# Designing a nanobody against a bacterial DUF2493 domain-containing protein

The target, a DUF2493 domain-containing protein: MRILITGATTWHDDEAIRRELSKLGRAGTVVTGDTPGIDALAISVARELGFEVVPMKKNRADYRAFPGEGWKGLNVRMLETGVDLVLAFHADFDTPGCARGTRHAVELAQSAGIEVRVCRS

The starting nanobody, numbered sequentially along its chain: EVQLVESGGGLVQPGRSLTLSCAASGFTLRGSLMGWYRQAPGKQRELVAAIIGRFLEYADSVKGRFTISRDNAKNSIYLQMNSLRPEDTALYYCAAFDFSVGYKSYWGQGTQVTVSS

The two are predicted to dock like this:
Amino acid sequence: MRILITGATTWHDDEAIRRELSKLGRAGTVVTGDTPGIDALAISVARELGFEVVPMKKNRADYRAFPGEGWKGLNVRMLETGVDLVLAFHADFDTPGCARGTRHAVELAQSAGIEVRVCRS
Amino acid sequence: EVQLVESGGGLVQPGRSLTLSCAASGFTLRGSLMGWYRQAPGKQRELVAAIIGRFLEYADSVKGRFTISRDNAKNSIYLQMNSLRPEDTALYYCAAFDFSVGYKSYWGQGTQVTVSS
Repeated sequence: MRILITGATTWHDDEAIRRELSKLGRAGTVVTGDTPGIDALAISVARELGFEVVPMKKNRADYRAFPGEGWKGLNVRMLETGVDLVLAFHADFDTPGCARGTRHAVELAQSAGIEVRVCRS
Repeated sequence: EVQLVESGGGLVQPGRSLTLSCAASGFTLRGSLMGWYRQAPGKQRELVAAIIGRFLEYADSVKGRFTISRDNAKNSIYLQMNSLRPEDTALYYCAAFDFSVGYKSYWGQGTQVTVSS
């Protein structure tokens, strides 16, 4: 089972991440970006729970394909690794104009029939 | 040698449709991001639509009017452009982006689309 964890760069609630990963009942593979906040916490918590972790970074091709919006390229590449589930952690997910990166990943996953769970708190 | 060749551009009236084609040769595009980009005079090149695997991305200005598709057997992508507007007038480029080592990108020469009364 391959899980994408995404969310706010200001996310600090590691217990929310632990709770959602523990619901899966078994270890698997967690895919993340490699930024502070949600990605750093997700890497730490997932390793603690025995998940394999695959951190990914934006690259030059992302910026060339998505000028000014390289984060879209990273989202697509993370999902293309074969993600089965998206766990999104963002307090402002429902606020218009907020959570653009998280919403992009969630919407792409939903359009492809990938299960999504959003944790707002 | 990798080549991308666009076709299907032309002069059309507003509200009409066009289909652009991009044939790739020299490598298999499976796993690469392919897309359509456009540049109007005096403007920067912008993404129109992109496809990678089963994921599709569209510029907001074309959502609901344009559709990108891929035919792996013909090693080609297409852009169906419906309800064309004068602001869609631009040189349209096909591009492919290899996300592997080297960050290689490939571009076609472009095909002109002109939407005018």

All structures and outcomes here are computed predictions; none is an experimental measurement.

## The CDR2 and CDR3 loops

Round 1 puts Gly53→Arg and Tyr103→Trp into the starting nanobody, our template. Gly53 only grazes target Glu80, while Tyr103 rests on target Asn59 and Ala61 and hydrogen-bonds through its backbone to Arg64. Bottom line on the pair: predicted binding is about the same, and the template stays. Arg53 gains a salt bridge to Glu80, and Trp103 reaches target Ala65, Val76 and Arg77. But the pose shifts and other packing is lost, which may cancel the gains.

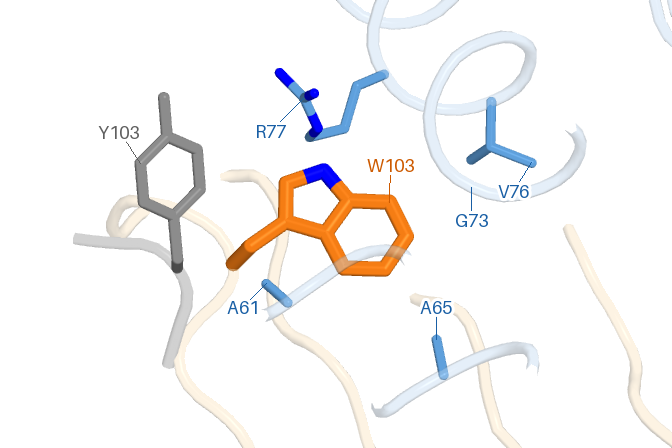
Tyr103→Trp near target Ala61, Ala65, Val76 and Arg77, with the old binder laid onto the new pose (old side chain gray, new orange, target blue). Only one of the repeated predictions is pictured each time, with dashes for its possible hydrogen bonds; the text follows the consensus of the predictions, so the two can differ.

Round 2 tries Arg54→Tyr and Phe97→Ser. Arg54 lies against target Ala112 and Ile114, and Phe97 against target Arg64 and Ala65. This variant is one to drop, with far worse predicted binding. It has no reliable placement on the target, perhaps because CDR2 and CDR3 lose support together.

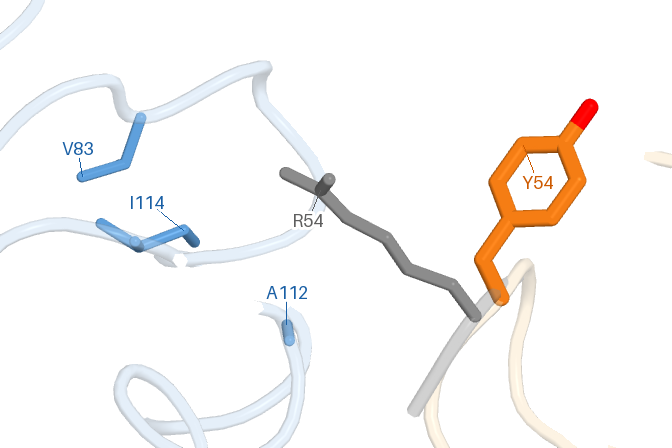
Arg54→Tyr beside target Val83, Ala112 and Ile114.

Round 3 makes Ser105→Glu, at a CDR3 position that just brushes target Arg64. The mutation renders the modelled binder stickier, and it joins the template. Glu105 forms a salt bridge with Arg64, and binder Tyr103 trades its packing on target Asn59 for Arg64. Glutamate probably supplies the reach and charge that serine lacks.

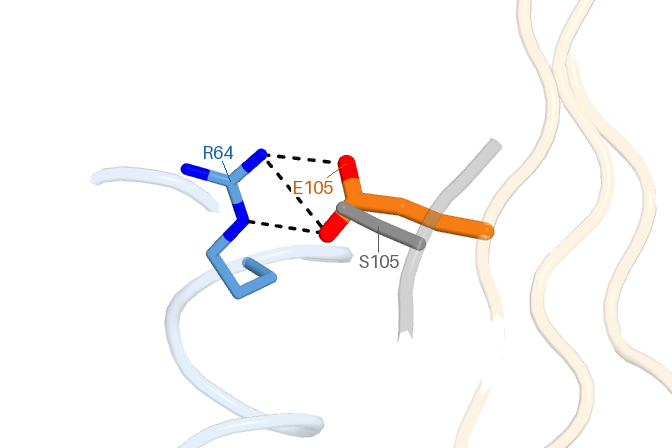
Ser105→Glu beside target Arg64.

Round 4 combines Phe55→Lys, Phe97→Ile and Phe99→Glu. On the target, Phe55 covers Leu79, Glu80, Leu108, Ala112 and Ile114; Phe97 meets Arg64 and Ala65; and Phe99 touches Ala61, Ala65 and Arg77. By the model's reckoning, this is a far weaker binder than the template. No convincing complex emerges. Removing three rings and putting a charge against a mostly hydrophobic patch is plausibly too much, though the blame cannot be divided.

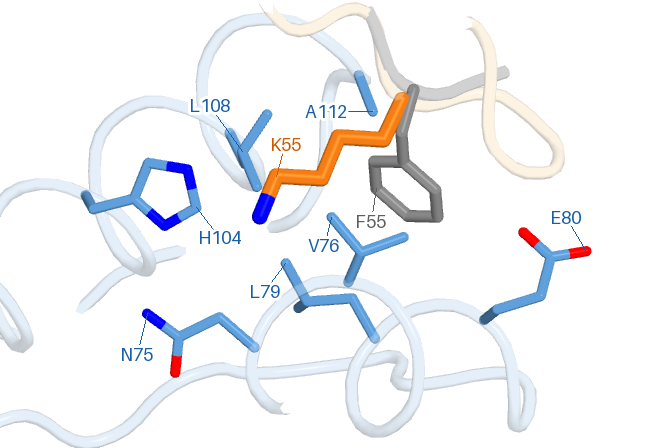
Phe55→Lys laid onto the earlier pose, near target Leu79, Glu80, Leu108 and Ala112.

Round 5 tests Tyr103→Asp, removing a ring that leans on target Ala61 and Arg64. Under this mutation, predicted affinity holds steady, and the template is unchanged. Asp103 makes a salt bridge with target Arg60, apparently an even exchange for the packing.

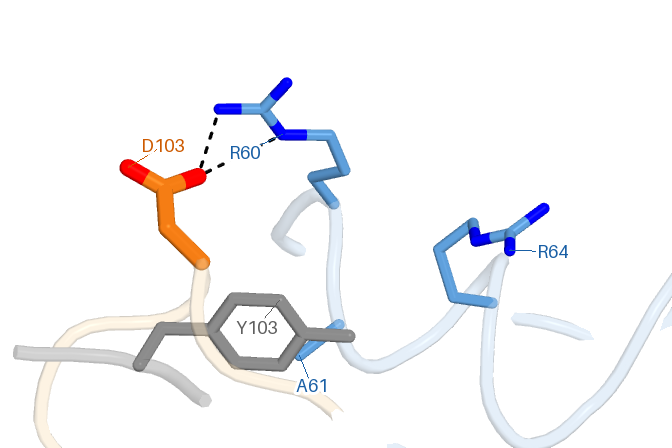
Tyr103→Asp with target Arg60, Ala61 and Arg64.

## Around the CDR2 turn

Round 6 makes Gly53→Val, where glycine scarcely reaches target Glu80. The bottom line is poorer predicted binding. Val53 does pack against Glu80, but neighbouring Arg54 loses its packing on target Ala112. Since arginine is tolerated here in round 1, alongside another mutation, the trouble may be valine's branching close to the backbone more than its size.

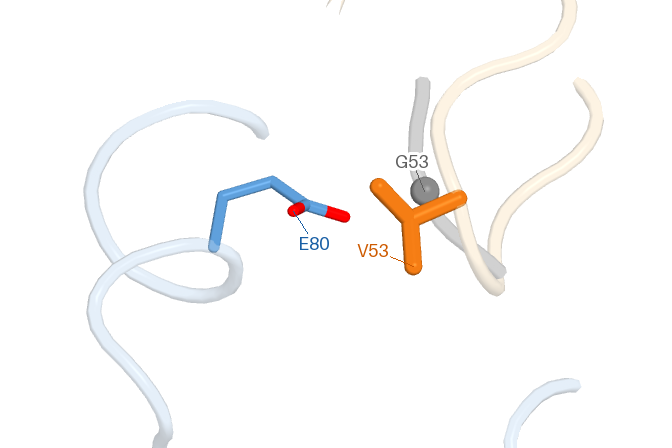
Gly53→Val beside target Glu80.

Round 7 pairs Leu56→Phe with Phe99→Trp. Leu56 skims target Leu108, and Phe99 sits on target Ala61, Ala65 and Arg77. The variant brings no predicted gain or loss and is not kept. Phe56 remains peripheral, Trp99 keeps only Ala61 and Arg77, and binder Glu57 loses its packing on target Lys72. The extra bulk seems to find no useful surface.

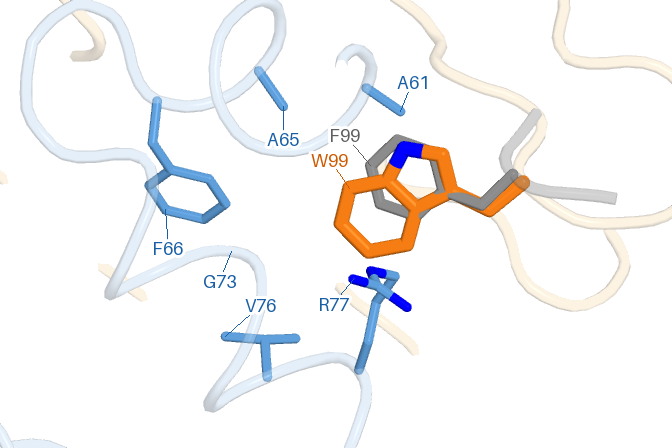
Phe99→Trp among target Ala61, Ala65, Phe66, Val76 and Arg77.

Round 8 introduces Arg54→Phe and Leu56→Glu. In the template, Arg54 hydrogen-bonds to the backbone of target Ala112 and rests on Ala112 and Ile114, while Leu56 hardly meets target Leu108. The pair leaves the modelled binder less sticky. Phe54 merely grazes target Glu80, Glu56 stays marginal, and binder Glu57 again loses its Lys72 packing. A phenyl ring cannot replace arginine's hydrogen bond, which may contribute.

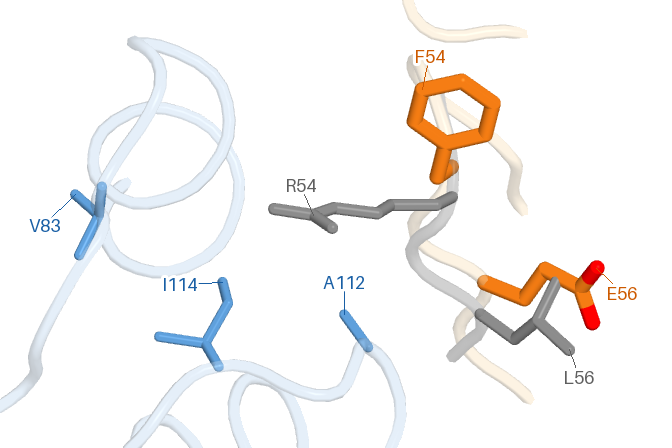
Arg54→Phe and Leu56→Glu, with target Val83, Ala112 and Ile114.

Round 9 brings Arg54→Lys, Glu57→Trp and Phe99→Tyr. Arg54 holds target Ala112 and Ile114, and Phe99 spans target Ala61, Ala65 and Arg77. Glu57 lies on target Phe66, salt-bridges to Lys72 and hydrogen-bonds to His104. The model reckons this a much weaker binder than the template and cannot place it with confidence. A bulky tryptophan in glutamate's polar site is a reasonable suspect, but it is never tested alone.

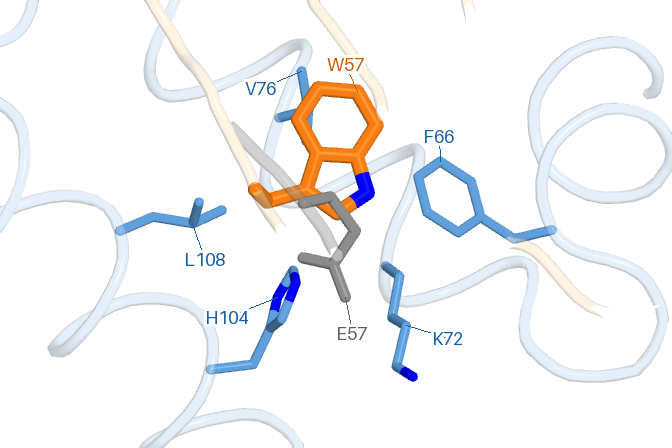
Glu57→Trp among target Phe66, Lys72, His104 and Leu108.

## Contacts around target Ala65 and Ala112

Round 10 makes Leu33→Ser, Arg54→His and Leu56→His. Leu33, in CDR1, covers target Ala65 and Phe66; Arg54 bonds to target Ala112; and Leu56 sits at the fringe of target Leu108. Under these mutations, predicted affinity falls steeply. There is no trustworthy pose to inspect, but serine would offer little hydrophobic surface, and histidine lacks arginine's reach.

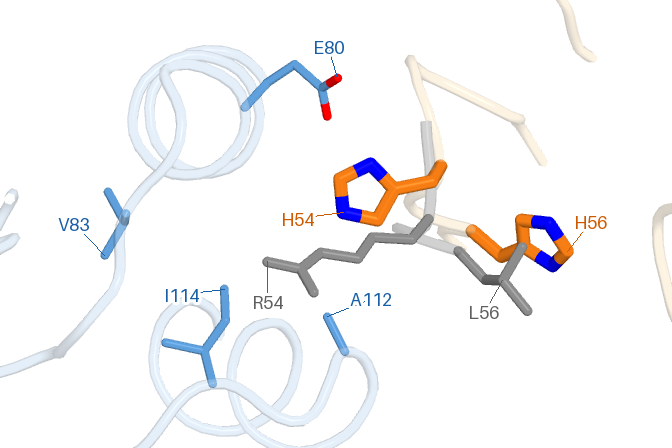
Arg54→His and Leu56→His, with target Glu80, Val83, Ala112 and Ile114.

Round 11 tries Arg54→Lys and Phe97→Tyr, at the contacts with target Ala112 and Ile114 and with target Arg64 and Ala65, respectively. Bottom line on these two: poorer computed binding. Tyr97 keeps its packing and adds a hydrogen bond to the Arg64 backbone. Lys54, however, loses Ile114 and the bond to Ala112, and binder Phe55 slips off target Leu108. Positive charge alone may not substitute for arginine's broad guanidinium group.

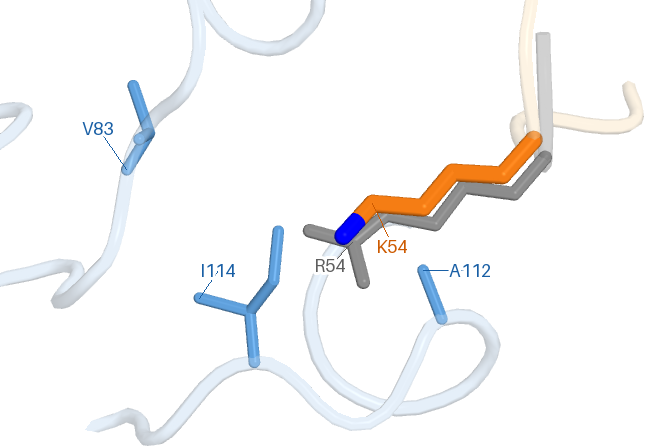
Arg54→Lys near target Val83, Ala112 and Ile114.

Round 12 combines Leu33→Phe, Phe97→Val and Tyr103→Trp. The original residues share one stretch of the target: Leu33 at Ala65 and Phe66, Phe97 at Arg64 and Ala65, and Tyr103 at Ala61 and Arg64. The variant is discarded, as it is predicted to bind far worse. Its position is unresolved; redistributing bulk around this helix end may spoil the fit.

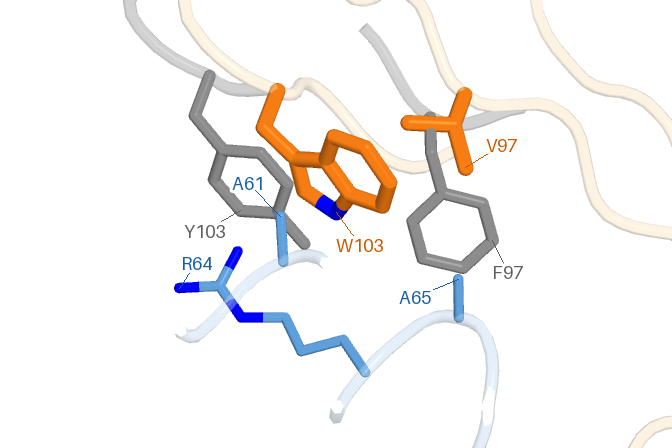
Tyr103→Trp and Phe97→Val, with target Ala61, Arg64 and Ala65.

Round 13 makes Phe55→Asp, Leu56→Val and Phe97→Ile. Phe55 occupies the target's hydrophobic patch around Leu79 and Leu108, Leu56 borders it, and Phe97 lies over target Arg64 and Ala65. Together the mutations render the binder far less sticky in the prediction, with no dependable pose. Burying aspartate among leucines would be costly, and losing the ring at 97 may add to that.

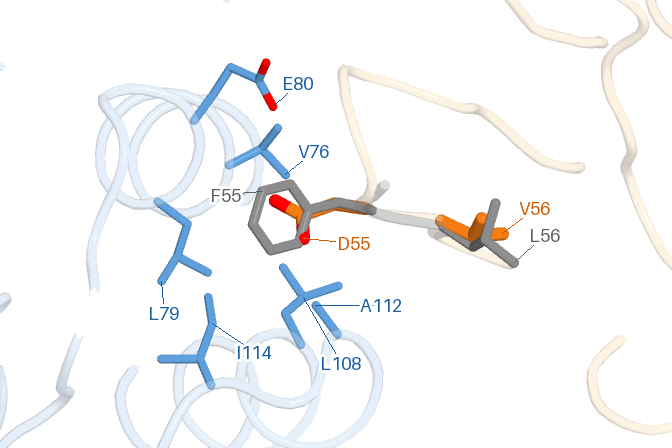
Phe55→Asp and Leu56→Val laid onto the earlier pose, near target Leu79, Glu80, Leu108 and Ile114.

## CDR3 and its neighbours

Round 14 pairs Ile52→Val with Phe99→Trp. Ile52 contacts target Val76 and Glu80, and Phe99 contacts target Ala61, Ala65 and Arg77. By the model's reckoning, the variant binds about as well as the template, which stays. Val52 keeps the same partners, and Trp99 again holds Ala61 and Arg77 without Ala65. Largely preserved packing probably explains the tie.

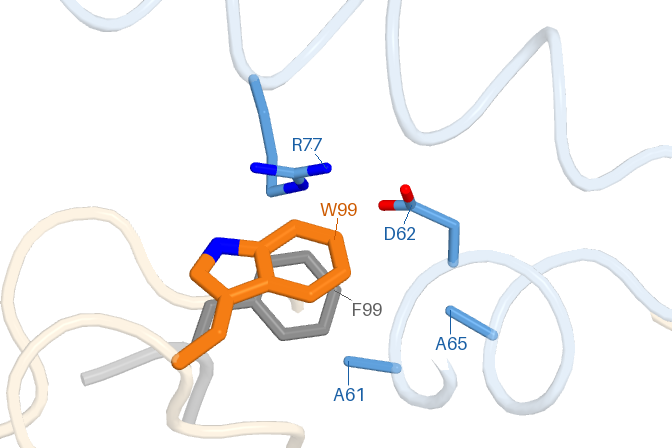
Phe99→Trp beside target Ala61, Asp62, Ala65 and Arg77.

Round 15 tries Phe99→Met and Tyr103→Asp. Both rings touch target Ala61, with Phe99 also on Ala65 and Arg77, and Tyr103 on Arg64. Under this pair, predicted affinity goes up, and both enter the template. Met99 retains the packing and adds a hydrogen bond from its backbone to target Asn59, while Asp103 has no persistent contact. Asp103 alone is neutral in round 5, so methionine appears to make the difference in this background, perhaps because its flexibility lets the loop settle.

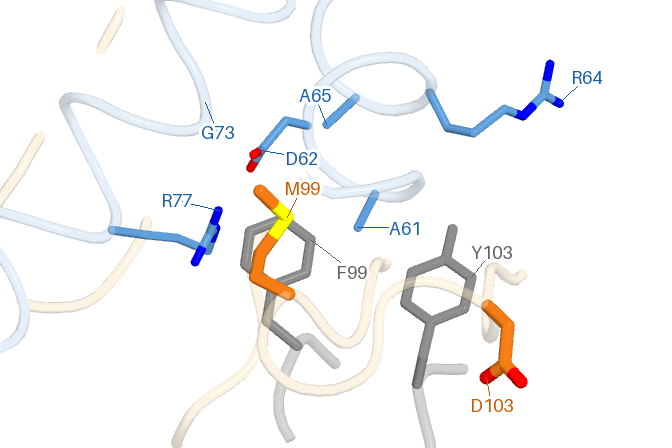
Phe99→Met and Tyr103→Asp, with target Ala61, Arg64, Ala65 and Arg77.

Round 16 introduces Leu33→Tyr, Phe97→Asp and Gly102→His. Leu33 and Phe97 flank target Ala65, touching Phe66 and Arg64 respectively, while Gly102 brushes target Arg60 and Ala61. The bottom line is much poorer predicted binding. No credible complex forms in the model, so the cause is uncertain, but aspartate is unlikely to replace a ring's packing, even near an arginine.

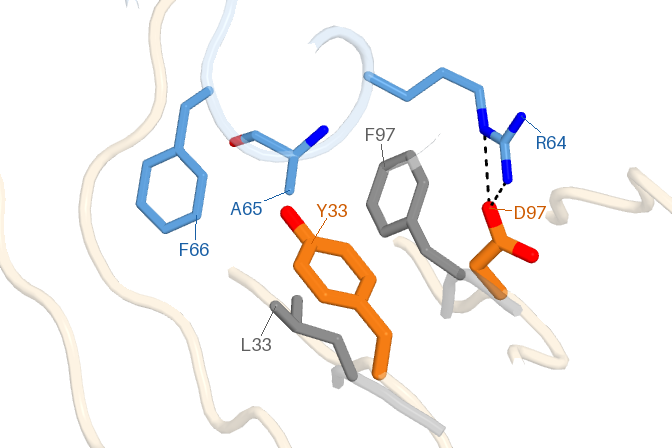
Leu33→Tyr and Phe97→Asp, with target Arg64, Ala65 and Phe66.

## The target's Leu79 patch and Arg60 edge

Round 17 makes Phe55→Tyr and Gly102→Glu. Phe55 rests on target Leu79, Glu80, Ala112 and Ile114, and Gly102 passes close to target Arg60 and Ala61. This variant is dropped for weaker predicted binding. Tyr55 adds a hydrogen bond to the Leu79 backbone and reaches target Leu108, binder Asp103 pairs with Arg60, and Glu102 finds no lasting partner. These contacts do not explain the loss.

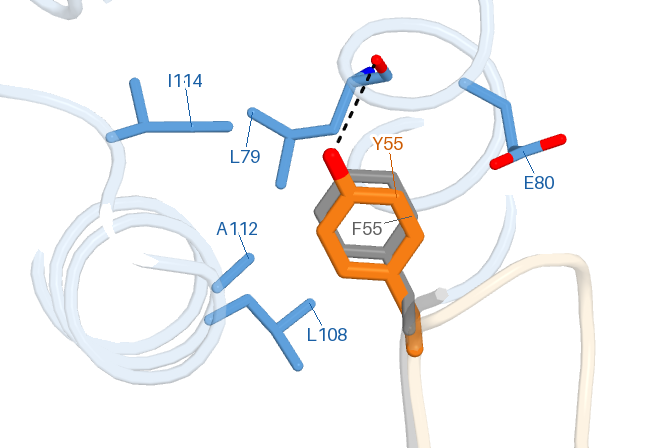
Phe55→Tyr among target Leu79, Glu80, Leu108, Ala112 and Ile114.

Round 18 tests Met99→Leu and Gly102→Tyr. Met99 bonds to target Asn59 and lies along Ala61, Ala65 and Arg77, while Gly102 grazes target Arg60 and Ala61. The pair makes the modelled binder less sticky. Tyr102 packs against Arg60, but Leu99 lacks the Asn59 bond and the Ala65 contact. A branched side chain at 99, the loss of a flexible glycine, or both may alter the loop's shape.

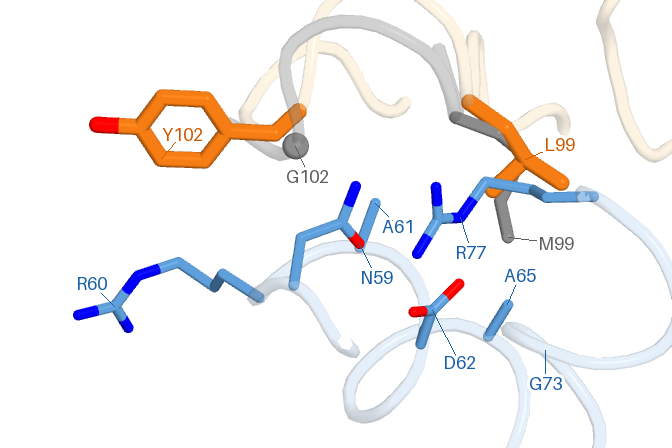
Met99→Leu and Gly102→Tyr, with target Asn59, Arg60, Ala61, Ala65 and Arg77.

Round 19 combines Ile52→Leu, Phe55→Ile and Glu57→Asp in CDR2. On the target, Ile52 touches Val76 and Glu80, Phe55 covers the Leu79 patch, and Glu57 engages Phe66, Lys72 and His104. By the model's reckoning, this is a stronger binder than the template, and all three are kept.

Leu52 adds target Arg77, and Ile55 exchanges target Ala112 and Ile114 for Val76 and Leu108. Asp57 gives up the Lys72 salt bridge but keeps the His104 bond and packs on His104 and Leu108. Binder Ala50 now meets Phe66, while binder Arg54 leaves Ala112 and hydrogen-bonds to target Glu80 and Val83. Smaller side chains at 55 and 57 may let the loop reseat, though no single mutation can take the credit.

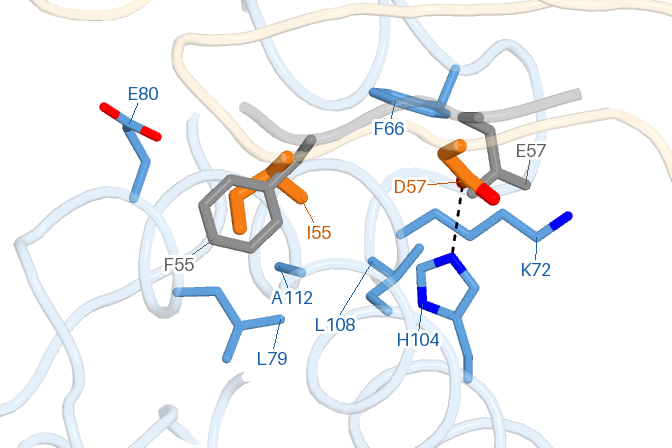
Phe55→Ile and Glu57→Asp, with target Lys72, Leu79, Glu80, His104 and Leu108.

## The whole interface

The best design comes from round 19 and carries Ile52→Leu, Phe55→Ile, Glu57→Asp, Phe99→Met, Tyr103→Asp and Ser105→Glu. It is predicted to bind far better than the start, with a confidently modelled interface.

Its sequence: EVQLVESGGGLVQPGRSLTLSCAASGFTLRGSLMGWYRQAPGKQRELVAAILGRILDYADSVKGRFTISRDNAKNSIYLQMNSLRPEDTALYYCAAFDMSVGDKEYWGQGTQVTVSS

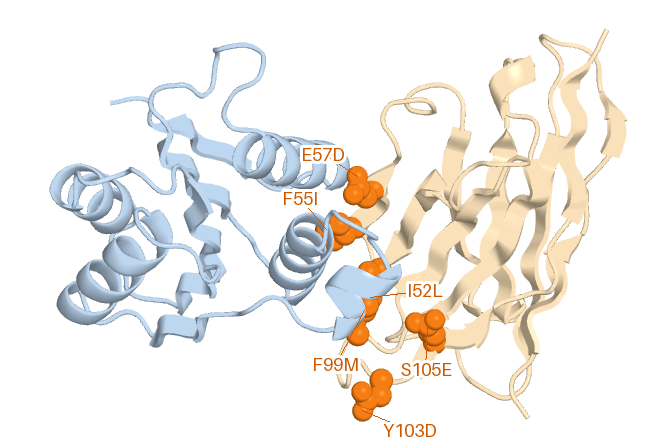
The final complex, with the target pale blue, the binder pale orange and side chains that differ from the start as orange spheres.

The predictions favor hydrophobic cover over target Ala65 and Phe66, supplied by binder Leu33, Tyr37, Leu47, Ala50 and Phe97. In CDR2, they favor aliphatic residues at 52 and 55 against the target's Val76 and Leu79 surface, together with a short acid at 57 for target His104 and a hydrogen-bonding arginine at 54. In CDR3, they favor flexible methionine at 99 and glutamate at 105 facing target Arg64. Binder Asp103 and Lys63 pair with target Arg60 and Glu107, though neither bridge is shown to help by itself.

The predictions argue against charge at binder position 55, valine at 53, tryptophan at 57, and replacing Leu33, Arg54, Phe97 or Gly102. Except for valine, these warnings rest on combined mutations. Overall, they favor keeping the hydrophobic packing and matching charge at its rim over simply adding bulk.